Side-chain edits in a minibinder against Maeo_1037

The target, UPF0179 protein Maeo_1037 from Methanococcus aeolicus, is modelled with this sequence: MDKRITLIGSKIAKTGNEFIYCGVLEECSECRFKKICHDGLIVGKRYRIVSVRSAKHPCIAYGDGVKVIEVEPSNNFTILIESKKALEGLTLSHSDIQCNNILCKYYNLCHSEGMPEKYKIMELHEKIKCPKGNSLIKATVSTIN

The starting design is a 94-residue minibinder: GKYEEELEEIKRVLEYWEILAVQMRQKVSQAPSGNSEASRRFRRFLKRAEKKIDKALELFKKGKITKDEFGDKLRISREEIKEAYNQTIREINQ

Modelled complex:
Amino acid sequence: MDKRITLIGSKIAKTGNEFIYCGVLEECSECRFKKICHDGLIVGKRYRIVSVRSAKHPCIAYGDGVKVIEVEPSNNFTILIESKKALEGLTLSHSDIQCNNILCKYYNLCHSEGMPEKYKIMELHEKIKCPKGNSLIKATVSTIN
Amino acid sequence: GKYEEELEEIKRVLEYWEILAVQMRQKVSQAPSGNSEASRRFRRFLKRAEKKIDKALELFKKGKITKDEFGDKLRISREEIKEAYNQTIREINQ
């Protein structure tokens, strides 16, 4: 497993958080930390934060500063999908579950930001009790490509 | 207590908001160059959106809005960010 040091905005620098690396920010062109922040990260690749250093550093792009983090690539991640669509090995097109309850404890599994348009179901897990009555099951999925 | 539980829910929702904002900034920065005005306008929009969210958080901490009212503000802000991103990409691709 190839771990990598980078920096990310302090508000989201938390162990277990994931993000899609989408490239160098325009504001970083003259930053002395540009190489540390960006070298070795692949545009479009998902990463998981595995450790966070508590010290904040100033960053022109992030008003609350950044923190040093250690990340690893993540090709598999967990989402909620409709039980009737869920079959191991199936490739599905991503569609958001229509629910506006942003305070729901399952919200980020239903509305995963940066989801690829298509994914393959690798493993099915337990069904959950949706407060709105949707029939949802946890699934480990893998990105296509 | 209950306030601390609500504050943790609010912090979770703020994390979701921040992840979206970071991704949209990154994607705009990777778009083909040639329309820096559209990119600059989008970055200004995000700064204004962040200030509004920071103000909403302060209102919640002072008890002037409820948890649900704060959640609604963040939900609306996320939809506005997605729409602003789409408009920006359309302008860049012209």
């Amino acid at each position: 497993m190839d771990k990598r040091i980078t920096l990310i905005g302090s508000k989201i620098a938390k162990t277990g958080n994931e993000f899609i690396y989408c490239g160098v920010l325009e504001e970083c062109s003259e930053c002395r930390f540009k190489k540390i922040c960006h070298d070795g990260l692949i545009v479009g690749k998902r990463y998981r934060i595995v450790s966070v250093r508590s010290a904040k550093h100033p960053c022109i792009a992030y008003g609350d500063g950044v923190k040093v983090i250690e990340v690893e690539p993540s090709n598999n991640f967990t989402i909620l999908i409709e039980s009737k669509k869920a079959l191991e090995g199936l490739t599905l097109s991503h569609s958001d579950i229509q629910c506006n309850n942003i305070l729901c404890k399952y919200y980020n599994l239903c509305h995963s930001e940066g989801m690829p348009e298509k994914y393959k179901i690798m493993e099915l897990h337990e069904k959950i009790k949706c407060p709105k009555g949707n029939s949802l099951i946890k699934a480990t999925v893998s990105t296509i490509n | 207590g209950k306030y601390e539980e609500e504050l943790e829910e609010i912090k979770r929702v703020l994390e979701y908001w921040e992840i979206l904002a970071v991704q949209m900034r990154q994607k705009v920065s990777q778009a083909p160059s040639g329309n820096s005005e559209a990119s600059r306008r989008f970055r200004r929009f995000l700064k204004r959106a962040e200030k509004k969210i920071d103000k909403a958080l302060e209102l919640f901490k002072k008890g002037k809005i409820t948890k649900d009212e704060f959640g609604d503000k963040l939900r609306i802000s996320r939809e506005e960010i997605k729409e602003a991103y789409n408009q920006t990409i359309r302008e860049i691709n012209q």

The site spans the target's strands, loops and helices. Binder helix 1 does most of the touching, meeting target I12, the C22 to L25 loop, I102 and L103. Helix 2 reaches the target's acidic E26 and E27, while helix 3 meets its N100 to L103 loop and E113.

All structures and outcomes here are computed, not measured. Each design is compared with the reference, the best sequence so far, and edits always name binder residues.

Design 1. What does Q30→Y do to binding? Prediction: binding is about unchanged. On helix 1, glutamine lies against target C22 and G23 and hydrogen-bonds to the V24 backbone. Tyrosine trades these contacts for packing against target V43, apparently an even exchange. Q30 stays.

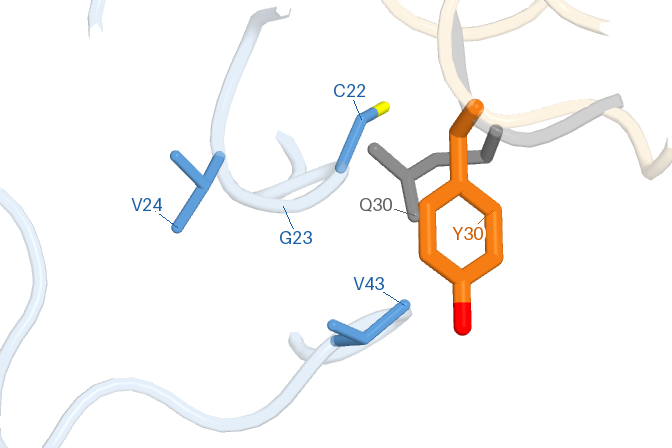
Q30→Y, with the old side chain gray, the new one orange, and target C22, G23, V24 and V43 blue. Each close-up shows one of several predicted models, with close polar atoms joined by dashes; the description keeps to bonds found in a majority of the models.

Design 2. Does the binder bind better with Q30→N? Prediction: yes, far better. Asparagine keeps the hydrogen bond to the target's V24 backbone and adds one to its C22 backbone. The shorter amide seems to fit this loop more neatly. This becomes the reference.

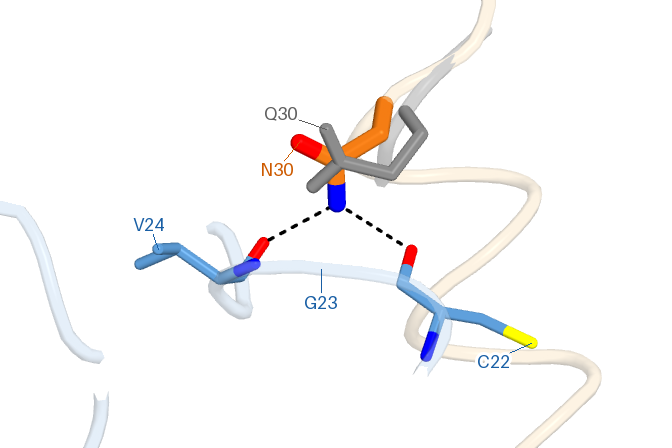
Q30→N beside target C22, G23 and V24.

Design 3. Does E15→N loosen the binder's hold? Prediction: yes, the hold is reduced. This helix 1 position exchanges a salt bridge with target K14 for a hydrogen bond to target N17. Binder R12, Y16 and Q23 also lose contacts, so the missing charge may not be the cause. E15 stays.

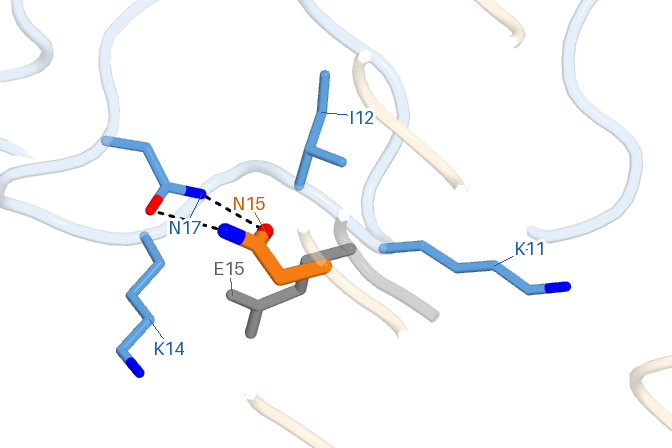
E15→N beside target K14 and N17.

Design 4. How does E9→Q/Y16→F/W17→Q affect binding? Prediction: binding weakens. Along helix 1, Q9 gains a hydrogen bond to the target's L103 backbone, F16 keeps target N108 but loses Y107, and position 17 makes no lasting contact either way. No single edit can be blamed, and none is kept.

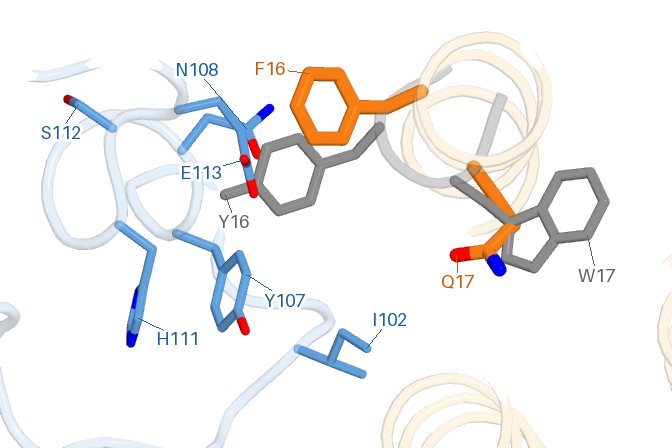
Y16→F/W17→Q near target I102, Y107, N108 and E113.

Design 5. Is binding better with V22→M? Prediction: yes, better. Valine on helix 1 touches target Y62, whereas methionine reaches target I8, I12 and F19. Its longer, flexible side chain probably fills this hydrophobic patch more fully. This becomes the reference.

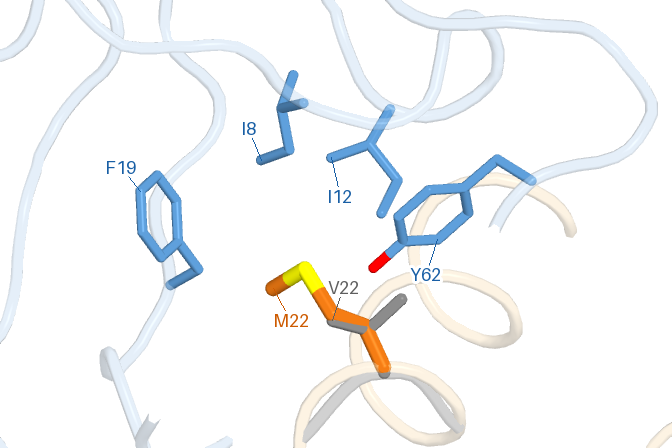
V22→M among target I8, I12, F19 and Y62.

Design 6. Does E18→L weaken the hold? Prediction: no, the hold is about the same. Leucine still rests against target K11 and I12 from helix 1, but cannot form glutamate's salt bridge with K11, which suggests that bridge is dispensable. E18 stays.

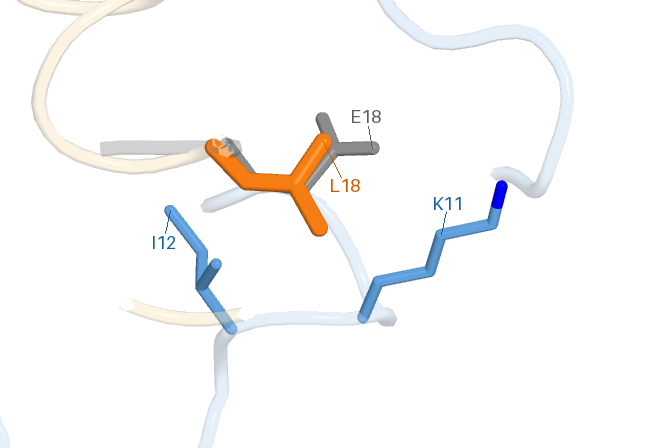
E18→L beside target K11 and I12.

Design 7. What consequence does R43→Y have? Prediction: essentially none for binding. Arginine on helix 2 forms salt bridges with target E26 and E27, while tyrosine only leans on E27. These charge pairs appear to add little. The reference stands.

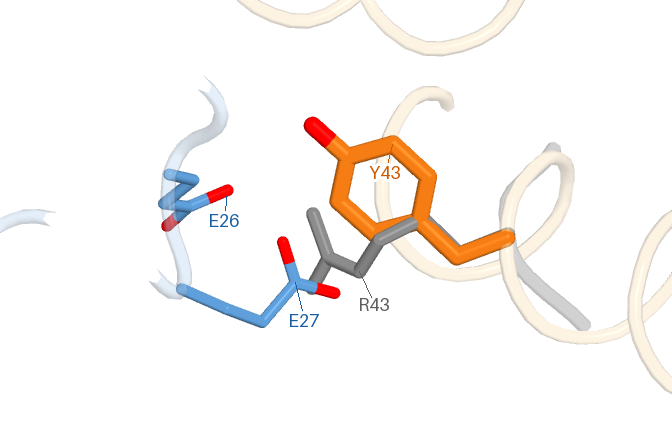
R43→Y beside target E26 and E27.

Design 8. Does R25→W/G71→W/R75→D improve binding? Prediction: no, it is far worse. On helix 1, W25 keeps packing but loses arginine's bonds to target E27 and the A61 backbone. On helix 3, W71 settles against target I102 and L103, while D75 all but loses target N100 and I102. The edits' shares cannot be separated, and all are dropped.

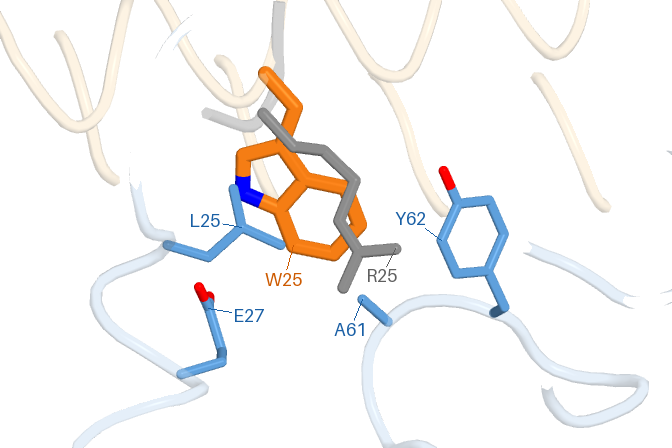
R25→W near target L25, E27, A61 and Y62.

Design 9. Does E15→N reduce the hold with binder M22 in place? Prediction: no, the hold is largely unaffected. The salt bridge with target K14 goes again, while the hydrogen bond to target N17, which this reference already makes, survives. The edit's cost seems to depend on its surroundings. The reference stands.

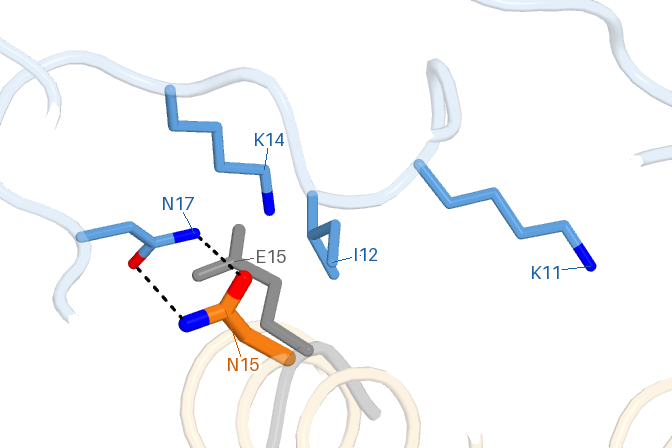
E15→N near target K11, I12, K14 and N17.

Design 10. What does E18→Y do to binding? Prediction: binding hardly changes. Tyrosine replaces the salt bridge to target K11 with a hydrogen bond and still lies against K11 and I12. As with leucine, packing seems sufficient. E18 stays.

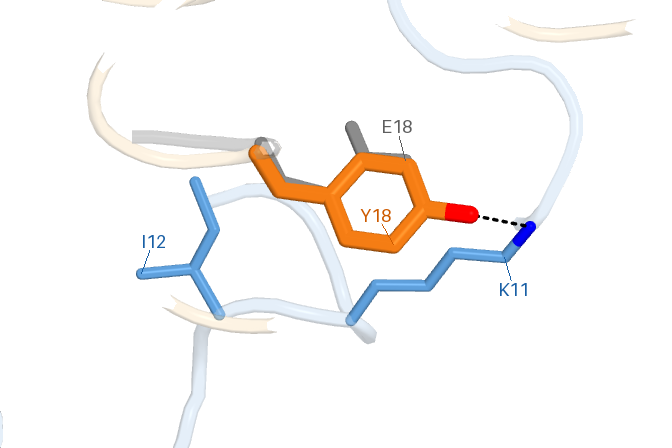
E18→Y beside target K11 and I12.

Design 11. Does the binder bind better with R25→V? Prediction: no, worse. Valine still touches target L25 but loses the salt bridge to E27 and the hydrogen bond to the A61 backbone. Tryptophan lacks these too, suggesting that arginine's long reach and charged tip matter. R25 stays.

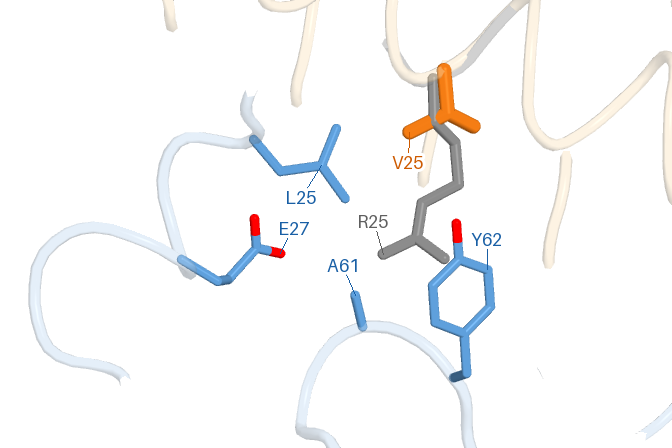
R25→V near target L25, E27 and A61.

Design 12. Does V13→A/E15→N/I92→L loosen the hold? Prediction: no, it becomes slightly firmer. On helix 1, A13 only grazes target L103, where valine packs, and N15 keeps target N17 while losing K14. Position 92, on helix 3, has no persistent contact before or after. The contacts do not explain the gain. All three edits enter the reference.

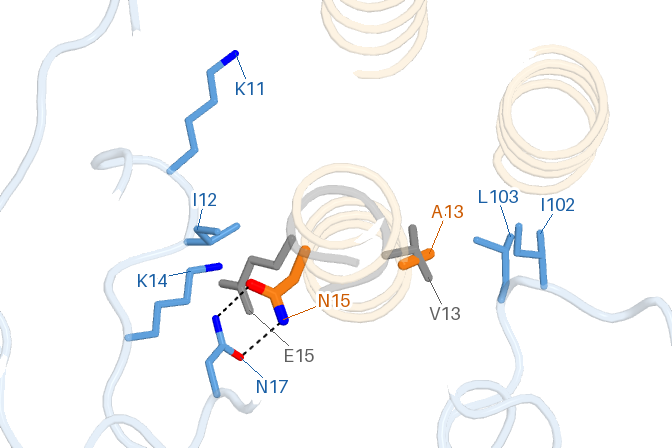
V13→A/E15→N near target K14, N17, I102 and L103.

Design 13. How does K27→I affect binding? Prediction: it stays about the same. Either side chain rests on target C22 from helix 1, so the charge seems unnecessary. Binder N30 loses its bond to the target's C22 backbone, hinting that this bond alone does not explain design 2. K27 stays.

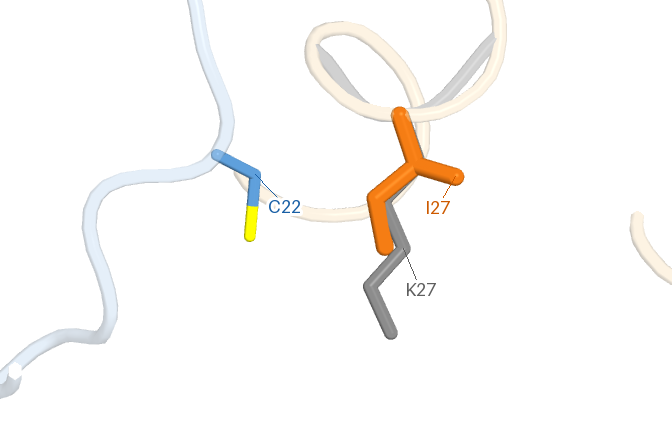
K27→I beside target C22.

Design 14. Is binding better with R12→I? Prediction: no, about the same. Arginine on helix 1 hydrogen-bonds to the target's L103 backbone and touches K105. Isoleucine does neither, so those contacts appear peripheral. R12 stays.

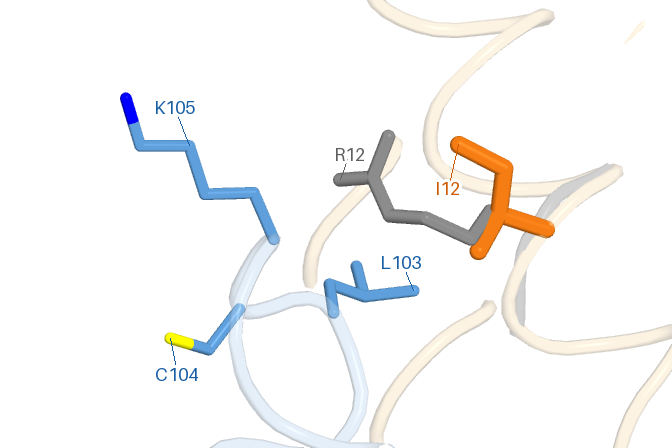
R12→I near target L103, C104 and K105.

Design 15. Does Q23→Y weaken the hold? Prediction: yes, greatly. Tyrosine keeps glutamine's hydrogen bond to the target's I20 backbone but swaps contact with C22 for F19. Nearby, binder R25 loses target L25, E27 and A61, so the bulky ring may shift how helix 1 sits. Q23 stays.

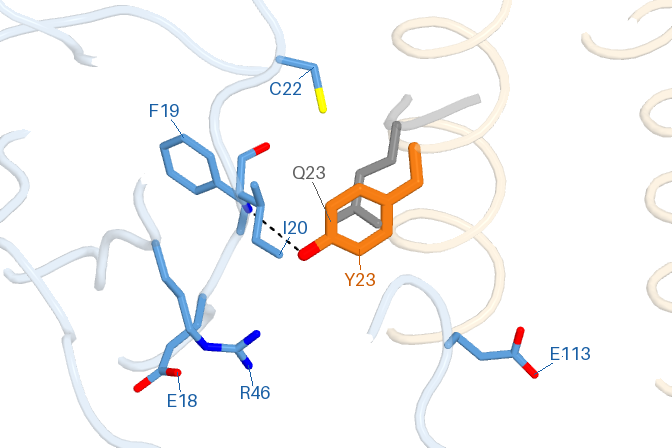
Q23→Y near target F19, I20 and C22.

Design 16. What consequence does I10→S/N15→H/Q23→Y have? Prediction: binding becomes far weaker. On helix 1, S10 loses a faint contact with target L103, and H15 keeps the bond to target N17. Y23 now lies against target F19, E113 and G114, while binder E18 and I19 lose target I12, and binder M22 loses target I8. Given design 15, tyrosine is the likeliest cause. None is kept.

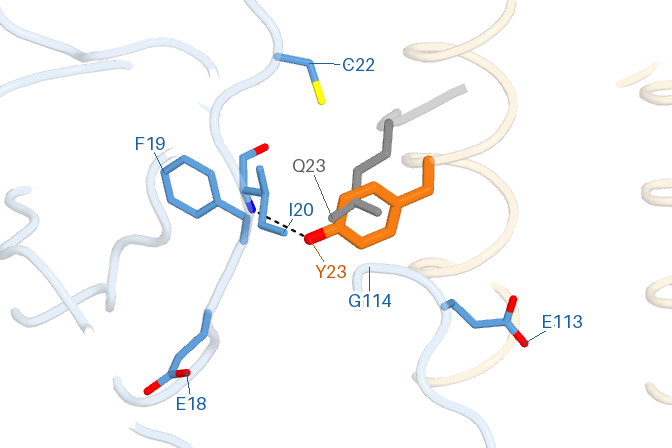
Q23→Y near target F19, I20, E113 and G114.

Design 17. Does K67→Y improve binding? Prediction: no, it is about the same. From helix 3, both side chains touch target L103, which seems to accept a ring as readily as lysine's hydrocarbon stem. K67 stays.

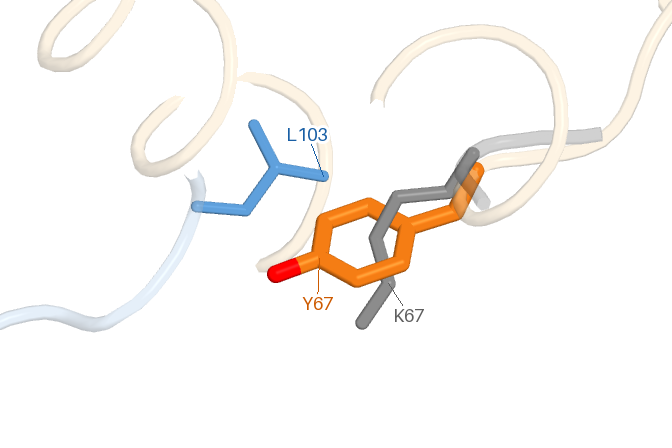
K67→Y beside target L103.

The best overall is design 12, which carries V13→A/E15→N/V22→M/Q30→N/I92→L and is predicted to bind far better than the start: GKYEEELEEIKRALNYWEILAMQMRQKVSNAPSGNSEASRRFRRFLKRAEKKIDKALELFKKGKITKDEFGDKLRISREEIKEAYNQTIRELNQ

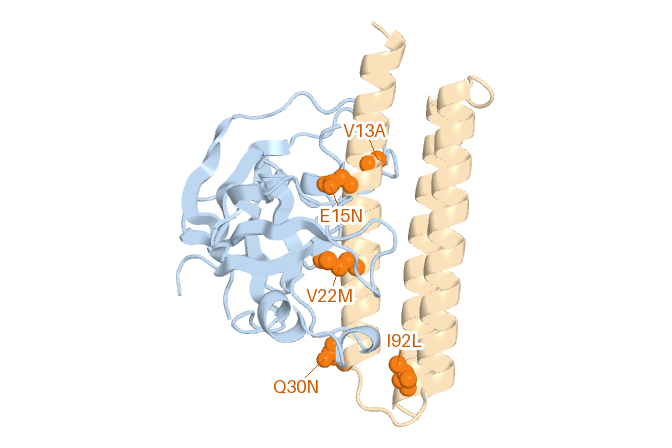
The final complex, with the target pale blue, the binder pale orange, and side chains that differ from the start as orange spheres.

What does this target want from a binder? The predictions favor an interface carried by positions 22 to 30 of helix 1. They prefer a long hydrophobic methionine at 22 for target I8, I12 and F19, and glutamine at 23 against target I20 and C22. They also favor arginine at 25 for target E27 and the A61 backbone, and the short amide of asparagine at 30 for the backbone of the target's C22 to V24 loop.

Binder positions 12, 18, 27, 43 and 67 tolerate the uncharged replacements tried, while position 15 depends on context, so a modelled salt bridge is not automatically an important one. The clearest things the predictions disfavor are a bulky ring at 23 and the loss of arginine at 25.